# Fitting an antibody Fv to thymidylate kinase

This site on Caenorhabditis elegans thymidylate kinase (dtmk-1) poses a mixed chemical problem. A charged loop, an exposed strand and a helix bearing both polar and nonpolar side chains lie close together, and a binder must cover them while replacing the hydrogen bonds they make with water.

Target sequence: MATDQKRGLLIVFEGLDRSGKSTQAKRLVESINKKSTESGDASSSPSAVLQAFPDRSSSIGKLIDQYLRKEIDMDEHALHLLFSADRFSKNQMIRDNIAKGIDVICDRYCYSGVAYSLAKGLPEQWVRSSDVGLPKPDAVLFFDVSPEVAAQRGGFGEERLETATIQQKVAAVMPTLRDDAYWKTVNADGDLDSVEKNVFRIYENLDREKPFESLEKI

Starting Fv: VH: QITLKESGPTLVKPTQTLTLTCTVSGFSLSSYGVHWIRQPPGKALEWLGVIYSGGSTEYNAAFMSRLTITKDNSKNQVVLTMNNMDPVDTATYYCARKGYYGWGSYFDYWGQGTLVTVSS VL: DIQMTQSPSSLSASVGDRVTITCKASQDIYDYVAWYQQKPGKAPKLLIYDASNLETGVPDRFSGSGYGTDFTFTISSLQPEDIATYFCQQYDNYPLTFGQGTKLEIK

Modelled complex:
């Protein structure tokens, strides 16, 4: 009975640290909500929401945040599972927003979790299995920037996973997770405004008629 | 160096099944989808379909009843199967790789093509 | 299906001339247009994607422009090696479709 109301989209932003993806995720959410307001839809609900992973404000995310700020150590398998648990803790919120016609823009998702754990040398089959059952993105926007350029963009190296060595290993792994049926590569070496225009163009062309599905394989 | 190469029969009789193999090098089929496009003599290119890096497929509706695309990532091979060939299917058949950036399917690398003639 | 109407169908020009080829889409396709060069007996070669972005290694005498339905491909100073057939392609929606081509000859 909701045939006249289109579902929201699940859109995932992935890329190396300092690729500009977080800025672009915020800008896309702002652009979607601004366009909705300018169309005279003065609803109290937004047309898009931003969800970052890890969610550093949640109980699980606070623990992950302590690890990232070098305040604690933990076993790499435990860390992997905490990242996955953090994503599953938002599973229902994501599904509810999509059902209401609200787009969910994720800043990182399971592809980050898999790539970093593989870069650390954890067993591939085990690493790929923990996120099965999360909602499948309608698109993954992969922000491609060289590790050298990303390292020069300030703040690099302040958190545990921001070393040049780890970023190089992640850069080698991320392409192996790509499925170009729904992954789109964004050239992130351009200025922020030109990248933003390309991102919005990709967003405008996404198909809302496809069924909303769960991940079966990564 | 990135390459694609089509191989298979150059002559097929009407009603027979065409099988063409695209062998790729310099990139992984687990990272890039491969498209099949054909060019009838003196005519425009026709898109046939794609197999994406994750293994899902899309086909041109005009051909989908007779068309199957499969792959073997470990062999670097993509296989086109087209049933019930007809003389109008005479064309040069290409495999091509989608460009790395952006939305949509434009093709940055093409195979050399193989001419398939359908006649008695 | 989205039709790509390309013109002219053939063109003769002298070395050094400016050459212009157009494509018109049957509906708005934004800038999702690529241009290819195909020499006799060879596979197509990508020159331009997203209407105006020059592919790596392509000489800068080649350019493209347009948005919406009307697209233009230009060779600023024709060279002898530019003898080929040129095609546009849309990739806004499946099925992917191509122009009929413009055969370019040198006088």
């Amino acid at each position: 009975m909701a045939t006249d109301q289109k579902r929201g989209l699940l859109i995932v932003f992935e890329g190396l640290d300092r690729s500009g993806k977080s800025t672009q995720a915020k800008r896309l959410v702002e652009s979607i909500n601004k366009k909705s307001t300018e169309s005279g839809d003065a609803s109290s609900s937004p047309s898009a929401v931003l969800q970052a992973f890890p969610d550093r404000s949640s109980s699980i995310g606070k623990l992950i945040d302590q690890y990232l700020r070098k305040e604690i150590d933990m076993d790499e398998h435990a860390l992997h599972l905490l990242f996955s648990a953090d994503r599953f803790s938002k599973n229902q919120m994501i599904r509810d927003n999509i059902a209401k016609g609200i787009d969910v823009i994720c800043d990182r998702y399971c592809y980050s979790g898999v790539a970093y754990s593989l870069a650390k040398g954890l067993p591939e089959q085990w690493v790929r299995s923990s996120d099965v059952g999360l909602p499948k993105p309608d698109a993954v926007l992969f922000f491609d920037v060289s590790p050298e350029v990303a390292a020069q963009r300030g703040g690099f190296g302040e958190e545990r996973l921001e070393t040049a060595t780890i970023q190089q290993k992640v850069a080698a792994v991320m392409p192996t997770l790509r499925d170009d049926a729904y992954w789109k590569t964004v050239n992130a070496d351009g200025d922020l405004d030109s990248v933003e225009k390309n991102v919005f163009r990709i967003y405008e062309n996404l198909d809302r008629e496809k069924p909303f599905e769960s991940l079966e394989k990564i | 160096q990135i390459t694609l190469k089509e191989s298979g029969p150059t002559l097929v009789k009407p009603t027979q099944t065409l099988t063409l193999t695209c062998t790729v090098s310099g990139f992984s089929l687990s990272s890039y989808g491969v498209h099949w496009i054909r060019q009838p003599p003196g005519k425009a290119l026709e898109w046939l379909g794609v197999i994406y890096s994750g293994g899902s497929t899309e086909y041109n509706a005009a051909f989908m009843s007779r068309l199957t695309i499969t792959k073997d990532n470990s062999k670097n091979q993509v296989v086109l199967t087209m049933n019930n060939m007809d003389p109008v299917d005479t064309a040069t058949y290409y495999c091509a790789r989608k460009g790395y950036y952006g939305w949509g399917s434009y093709f940055d690398y093409w195979g050399q093509g193989t001419l398939v003639t359908v006649s008695s | 299906d989205i039709q790509m109407t390309q013109s002219p169908s053939s063109l003769s020009a002298s070395v050094g001339d400016r050459v212009t080829i157009t494509c018109k889409a049957s509906q708005d396709i934004y800038d999702y247009v690529a241009w290819y060069q195909q020499k006799p007996g060879k596979a197509p070669k990508l020159l331009i994607y997203d209407a105006s972005n020059l592919e790596t290694g392509v000489p800068d005498r080649f350019s493209g422009s347009g948005y919406g339905t009307d697209f233009t491909f230009t060779i600023s100073s024709l060279q002898p090696e530019d003898i080929a057939t040129y095609f546009c392609q849309q990739y806004d929606n499946y099925p992917l479709t191509f122009g009929q081509g413009t055969k370019l000859e040198i006088k």

All structures and binding outcomes here are computed, and none has been checked by experiment. Residues are numbered sequentially along each chain, without an antibody numbering scheme. Binder residues are marked VH or VL, and unmarked ones belong to the target. Each mutant is compared with the reference, the best design so far.

Initially, VH CDR1 and CDR2 meet the target loop from Arg178 to Ala181. VH CDR3 lies along the strand around Thr185, while VL faces helix residues Arg201 and Asn205.

## The rim and VH CDR3

The first mutant combines VH p.Glu58Asp with VL p.Tyr30Trp. The glutamate has no lasting target contact, and the tyrosine only grazes Asn205. The predicted effect is unfavorable for binding. The aspartate stays free, the tryptophan rests against Glu204, and VH Ser31 loses its hydrogen bond to the Pro175 backbone. The larger ring may shift the Fv's seating.

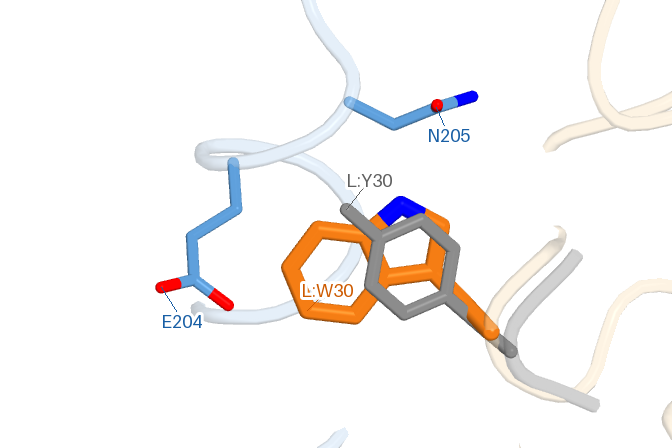
VL p.Tyr30Trp beside target Glu204 and Asn205, with the old side chain gray, the new one orange and target residues blue. The close-ups each come from a single predicted structure, whose polar contacts are dashed; the text follows the consensus of the predictions, so the two can differ.

Next, VH p.Glu58Asp accompanies VH p.Gly102Leu, which replaces a glycine whose backbone hydrogen-bonds to that of Thr185. With these mutations, the modelled association deteriorates sharply. No reliable binding arrangement emerges. A branched, nonpolar side chain may suit the polar surroundings of this strand poorly, although leucine is not tested alone.

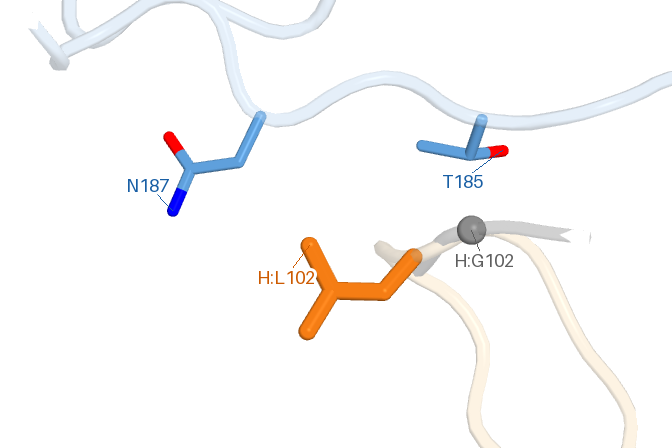
VH p.Gly102Leu near target Thr185 and Asn187.

Another mutant pairs VH p.Glu58Asp with VH p.Tyr106His, neither position being in steady contact with the target. Relative to the reference, the pair probably disfavors complex formation in the model. The aspartate forms a salt bridge with Lys210 and the histidine stays unengaged, while VL Asp50 loses its salt bridge to Arg201. The new ion pair may not repay that loss.

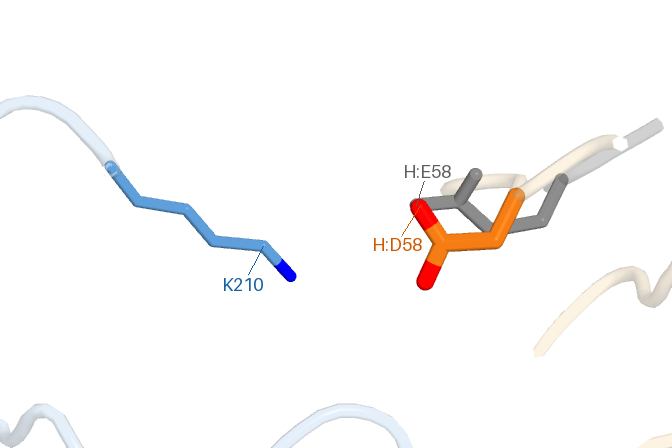
VH p.Glu58Asp with target Lys210.

VH p.Glu58Asp then comes with VL p.Leu96Trp, at a CDR3 leucine that also lacks a persistent target partner. What this pair produces is tighter predicted binding, and it becomes the reference. Neither new residue engages the target. VH Lys98 no longer sits close to the like-charged Arg178, though hydrogen bonds from VH Ser31 to Pro175 and VH Tyr100 to Asp144 disappear. VL position 96 usually lies between the variable domains, so a larger side chain might adjust the loops and ease repulsion.

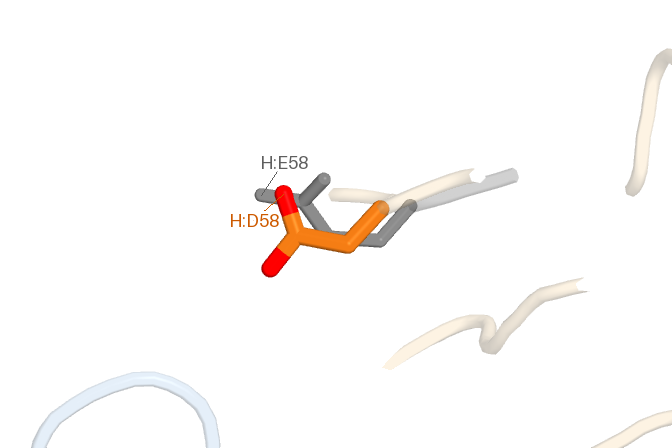
VH p.Glu58Asp, with no target residue near enough to draw.

## The loops around the VH–VL junction

VL p.Asn53Tyr is tried with the reversion VL p.Trp96Leu. Neither outgoing residue holds a target contact. This mutant is predicted, with some doubt, to bind more loosely. Both replacements remain unengaged, while VH Tyr100 regains its bond to Asp144 and VL Tyr32 settles against Asn205. These gains do not explain the result.

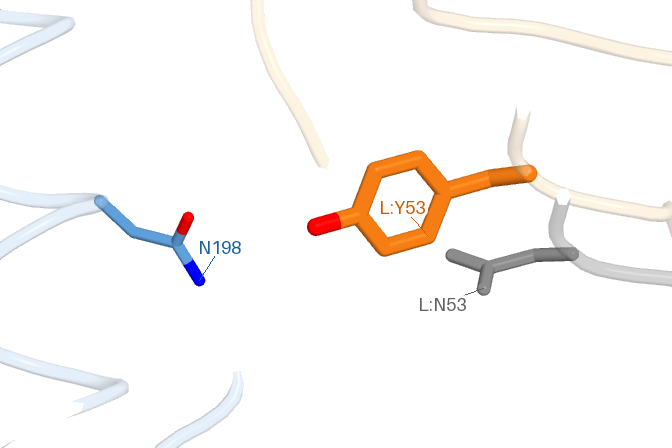
VL p.Asn53Tyr near target Asn198.

VH p.Tyr106Pro and VL p.Trp96Leu likewise replace residues without steady target partners. In this binder, they greatly reduce predicted binding, leaving no dependable model of the complex. Proline restricts the backbone and removes an amide hydrogen, so it may distort VH CDR3. The reversion could also contribute.

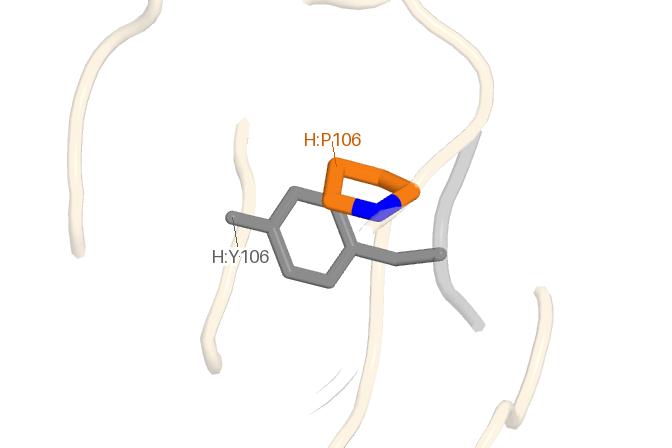
VH p.Tyr106Pro, with no target residue within drawing range.

The next mutant carries VH p.His35Asn and VH p.Gly102Asn. The histidine has no stable target contact, whereas the glycine pairs with the Thr185 backbone. The computed effect is neutral for binding, so the reference stands.

VH Asn102 keeps the backbone bond and adds a hydrogen bond to Asn198, while VH Asn35 stays unengaged. VH Lys98 gains a bond to the Asp180 backbone, and VL Asp31 and VL Tyr32 gain contacts with Arg201, but VH Tyr101 stops packing against Asp144 and Val186. Gains and losses may cancel. Glycine thus appears replaceable by a polar residue that preserves the strand pairing.

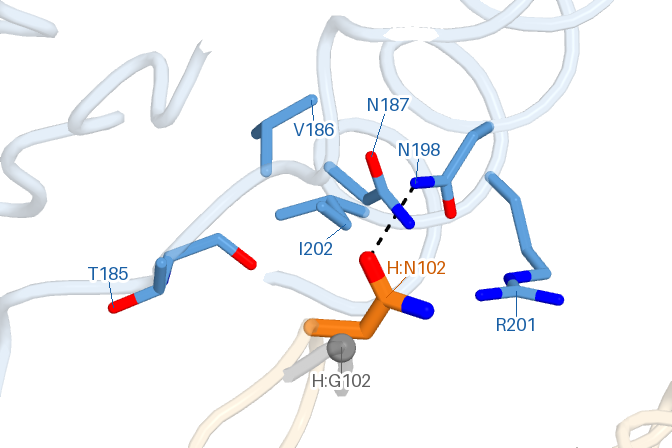
VH p.Gly102Asn among target Thr185, Val186, Asn187, Asn198, Arg201 and Ile202.

VH p.Ser31Thr now joins VL p.Trp96Leu. The serine bonds through its backbone to Arg178, and the tryptophan has no lasting contact. With both mutations, the predicted association deteriorates. Threonine keeps the same bond and leucine adds nothing, so the contacts offer no explanation. Every mutant restoring this leucine appears to lose ground, which suggests a supporting role for tryptophan without isolating it.

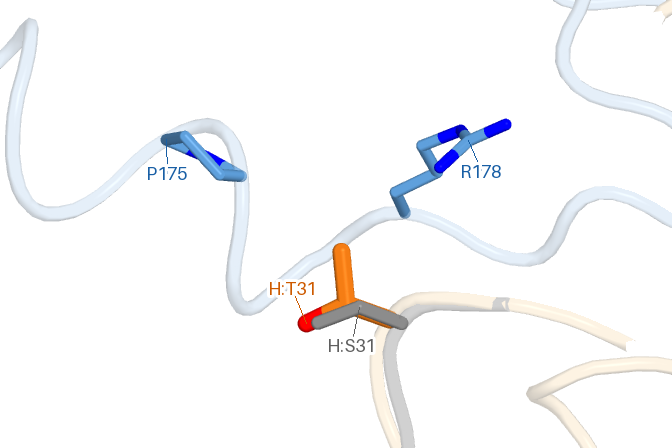
VH p.Ser31Thr beside target Pro175 and Arg178.

VH p.His35Asn returns with VL p.Asp92Asn. The histidine is unengaged, while the aspartate hydrogen-bonds to Asn205. Relative to the reference, the pair is predicted to favor complex formation, and both mutations are carried forward. VL Asn92 bonds to Asn205 through both side chain and backbone. VH Asn35 makes no steady contact, and VH Tyr101 loses its packing against Val186. A neutral amide that can both donate and accept hydrogen bonds may suit Asn205 better, though either mutation could be responsible.

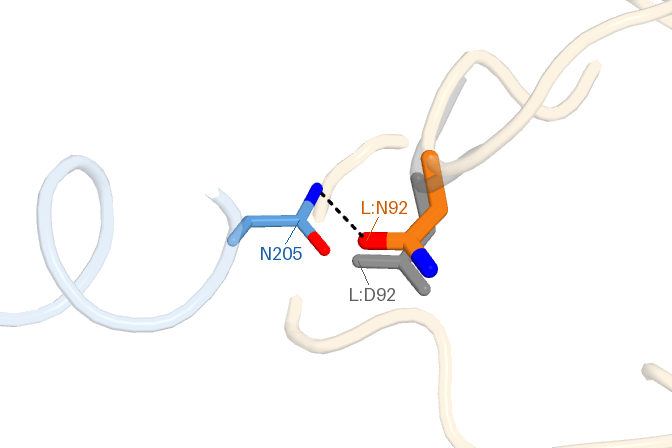
VL p.Asp92Asn with target Asn205.

## The aromatic center and its surroundings

One mutant combines VH p.Tyr52Lys, p.Gly54Trp, p.Tyr100Gln and p.Trp103Tyr. In the reference, VH Tyr52 lies against Asp180 and Ala181, and the VH Gly54 backbone bonds to Asp179 and Lys217. VH Tyr100 covers Arg178 and Thr185, with a backbone bond to the latter, and VH Trp103 contacts Lys184, Asn205 and Leu206.

What these mutations produce is far weaker predicted binding. The resulting pose is too uncertain to interpret. Losing so much aromatic packing is a plausible cause, but no single mutation can be blamed.

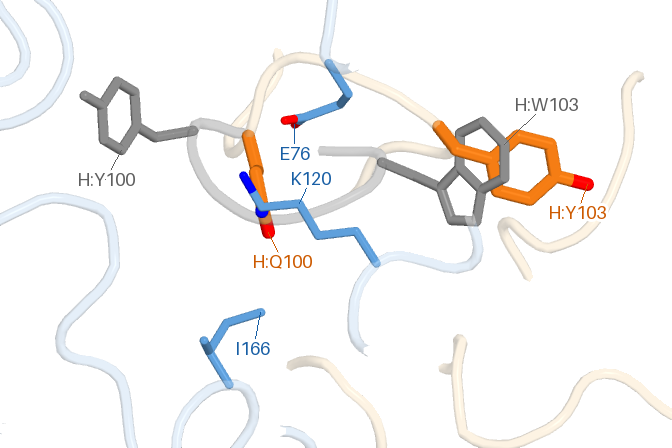
VH p.Tyr100Gln and p.Trp103Tyr, with the old binder laid onto the new pose and target Glu76, Lys120 and Ile166 drawn.

Another combines VH p.Ser31Asp, p.Asp58Asn and p.Ser105Asp with VL p.Tyr91His and p.Asn93Ser. Of the outgoing residues, only VH Ser31 steadily touches the target, through its backbone bond to Arg178. This mutant is predicted to bind more tightly and becomes the reference. VH Asp31 keeps that bond, the other replacements remain unengaged, and VH Tyr101 again meets Val186. The benefit may come indirectly, from how the loops support one another.

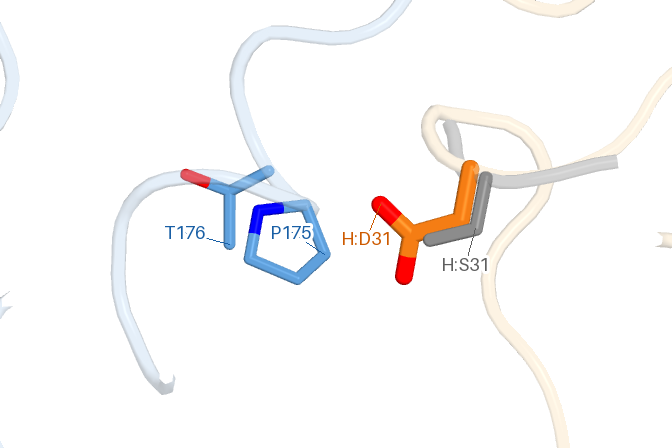
VH p.Ser31Asp near target Pro175 and Thr176.

## The helix flank and the charged loop

VL p.Tyr30Gln replaces a ring that now rests against Arg201 and Asn205. In this binder, it does not appreciably alter predicted binding and is not retained. The glutamine hydrogen-bonds to Asn205, while VL Asn92 loses its own bond there. VL Tyr32 gains packing against Arg201, and the VH Gly54 backbone bonds to Lys217. The contacts seem to be redistributed without net gain.

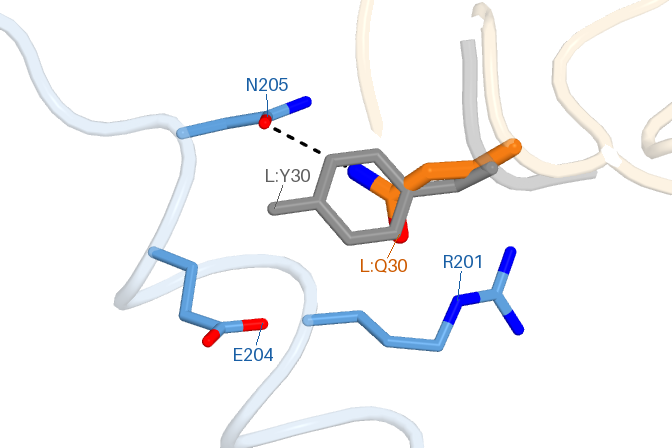
VL p.Tyr30Gln beside target Arg201, Glu204 and Asn205.

VH p.Gly54Lys changes a glycine whose backbone bonds to Asp179. The expected effect is neutral for binding, and glycine stays. Lysine instead bonds to the backbones of Thr176 and Arg178 and lies along Arg178 and Asp179. The cost of ordering a flexible side chain and losing the original bond may offset these contacts.

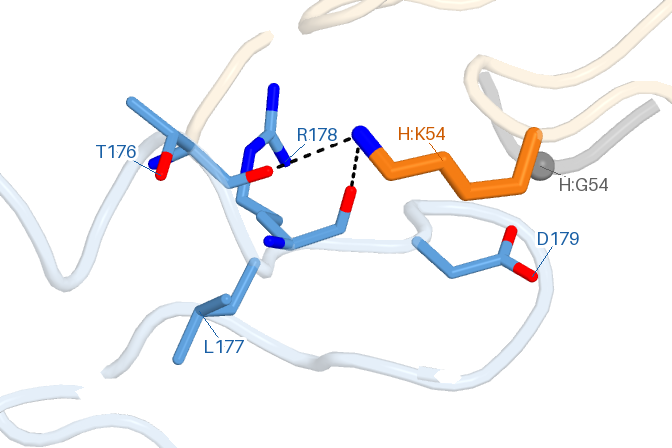
VH p.Gly54Lys with target Thr176, Leu177, Arg178 and Asp179.

VH p.Asp31Ser is paired with VH p.Asn58Lys. The aspartate's backbone bonds to Arg178, and the asparagine has no regular partner. With these mutations, the modelled association seems to hold, and the reference is kept. Serine preserves the bond and lysine finds no steady contact. Unless their effects cancel, neither substitution matters much.

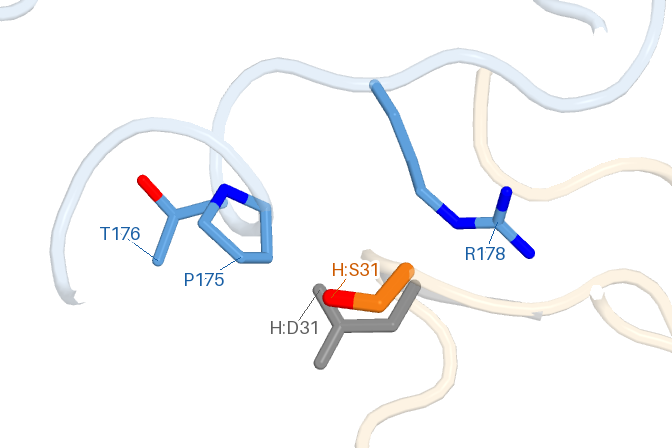
VH p.Asp31Ser near target Pro175, Thr176 and Arg178.

## The whole interface

The best design carries VH p.Ser31Asp, p.His35Asn, p.Glu58Asn and p.Ser105Asp, with VL p.Tyr91His, p.Asp92Asn, p.Asn93Ser and p.Leu96Trp. It is predicted to bind far better than the starting Fv, through a confidently modelled interface.

Final Fv: VH: QITLKESGPTLVKPTQTLTLTCTVSGFSLSDYGVNWIRQPPGKALEWLGVIYSGGSTNYNAAFMSRLTITKDNSKNQVVLTMNNMDPVDTATYYCARKGYYGWGDYFDYWGQGTLVTVSS VL: DIQMTQSPSSLSASVGDRVTITCKASQDIYDYVAWYQQKPGKAPKLLIYDASNLETGVPDRFSGSGYGTDFTFTISSLQPEDIATYFCQQHNSYPWTFGQGTKLEIK

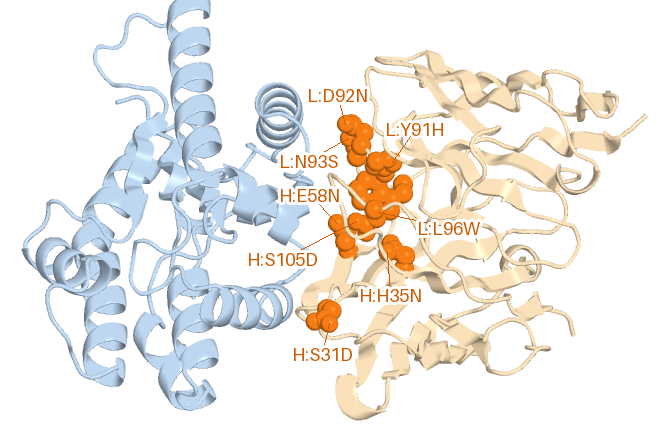
The final complex, with the target pale blue, the binder pale orange and side chains that differ from the start as orange spheres.

The predictions favor an aromatic VH CDR3, with VH Tyr100 and VH Tyr101 along the Thr185 strand and VH Trp103 against Lys184, Ile202, Asn205 and Leu206. Between them, glycine or asparagine at VH position 102 maintains backbone pairing. The charged target loop is held by VH Tyr52 packing, the VH Ser53 hydroxyl and backbone bonds from VH positions 31, 33, 53 and 54. At the helix, the favored design offers acidic VL Asp31 to Arg201 and the amide of VL Asn92 to Asn205, with tyrosine or glutamine acceptable at VL position 30.

The predictions also favor keeping VL Trp96 and exploring supporting positions, since most retained mutations make no steady target contact. They argue against combinations that put leucine at VH position 102, put proline at VH position 106 or replace several central aromatics at once. An added hydrogen bond or salt bridge is best judged alongside whatever the rest of the interface loses.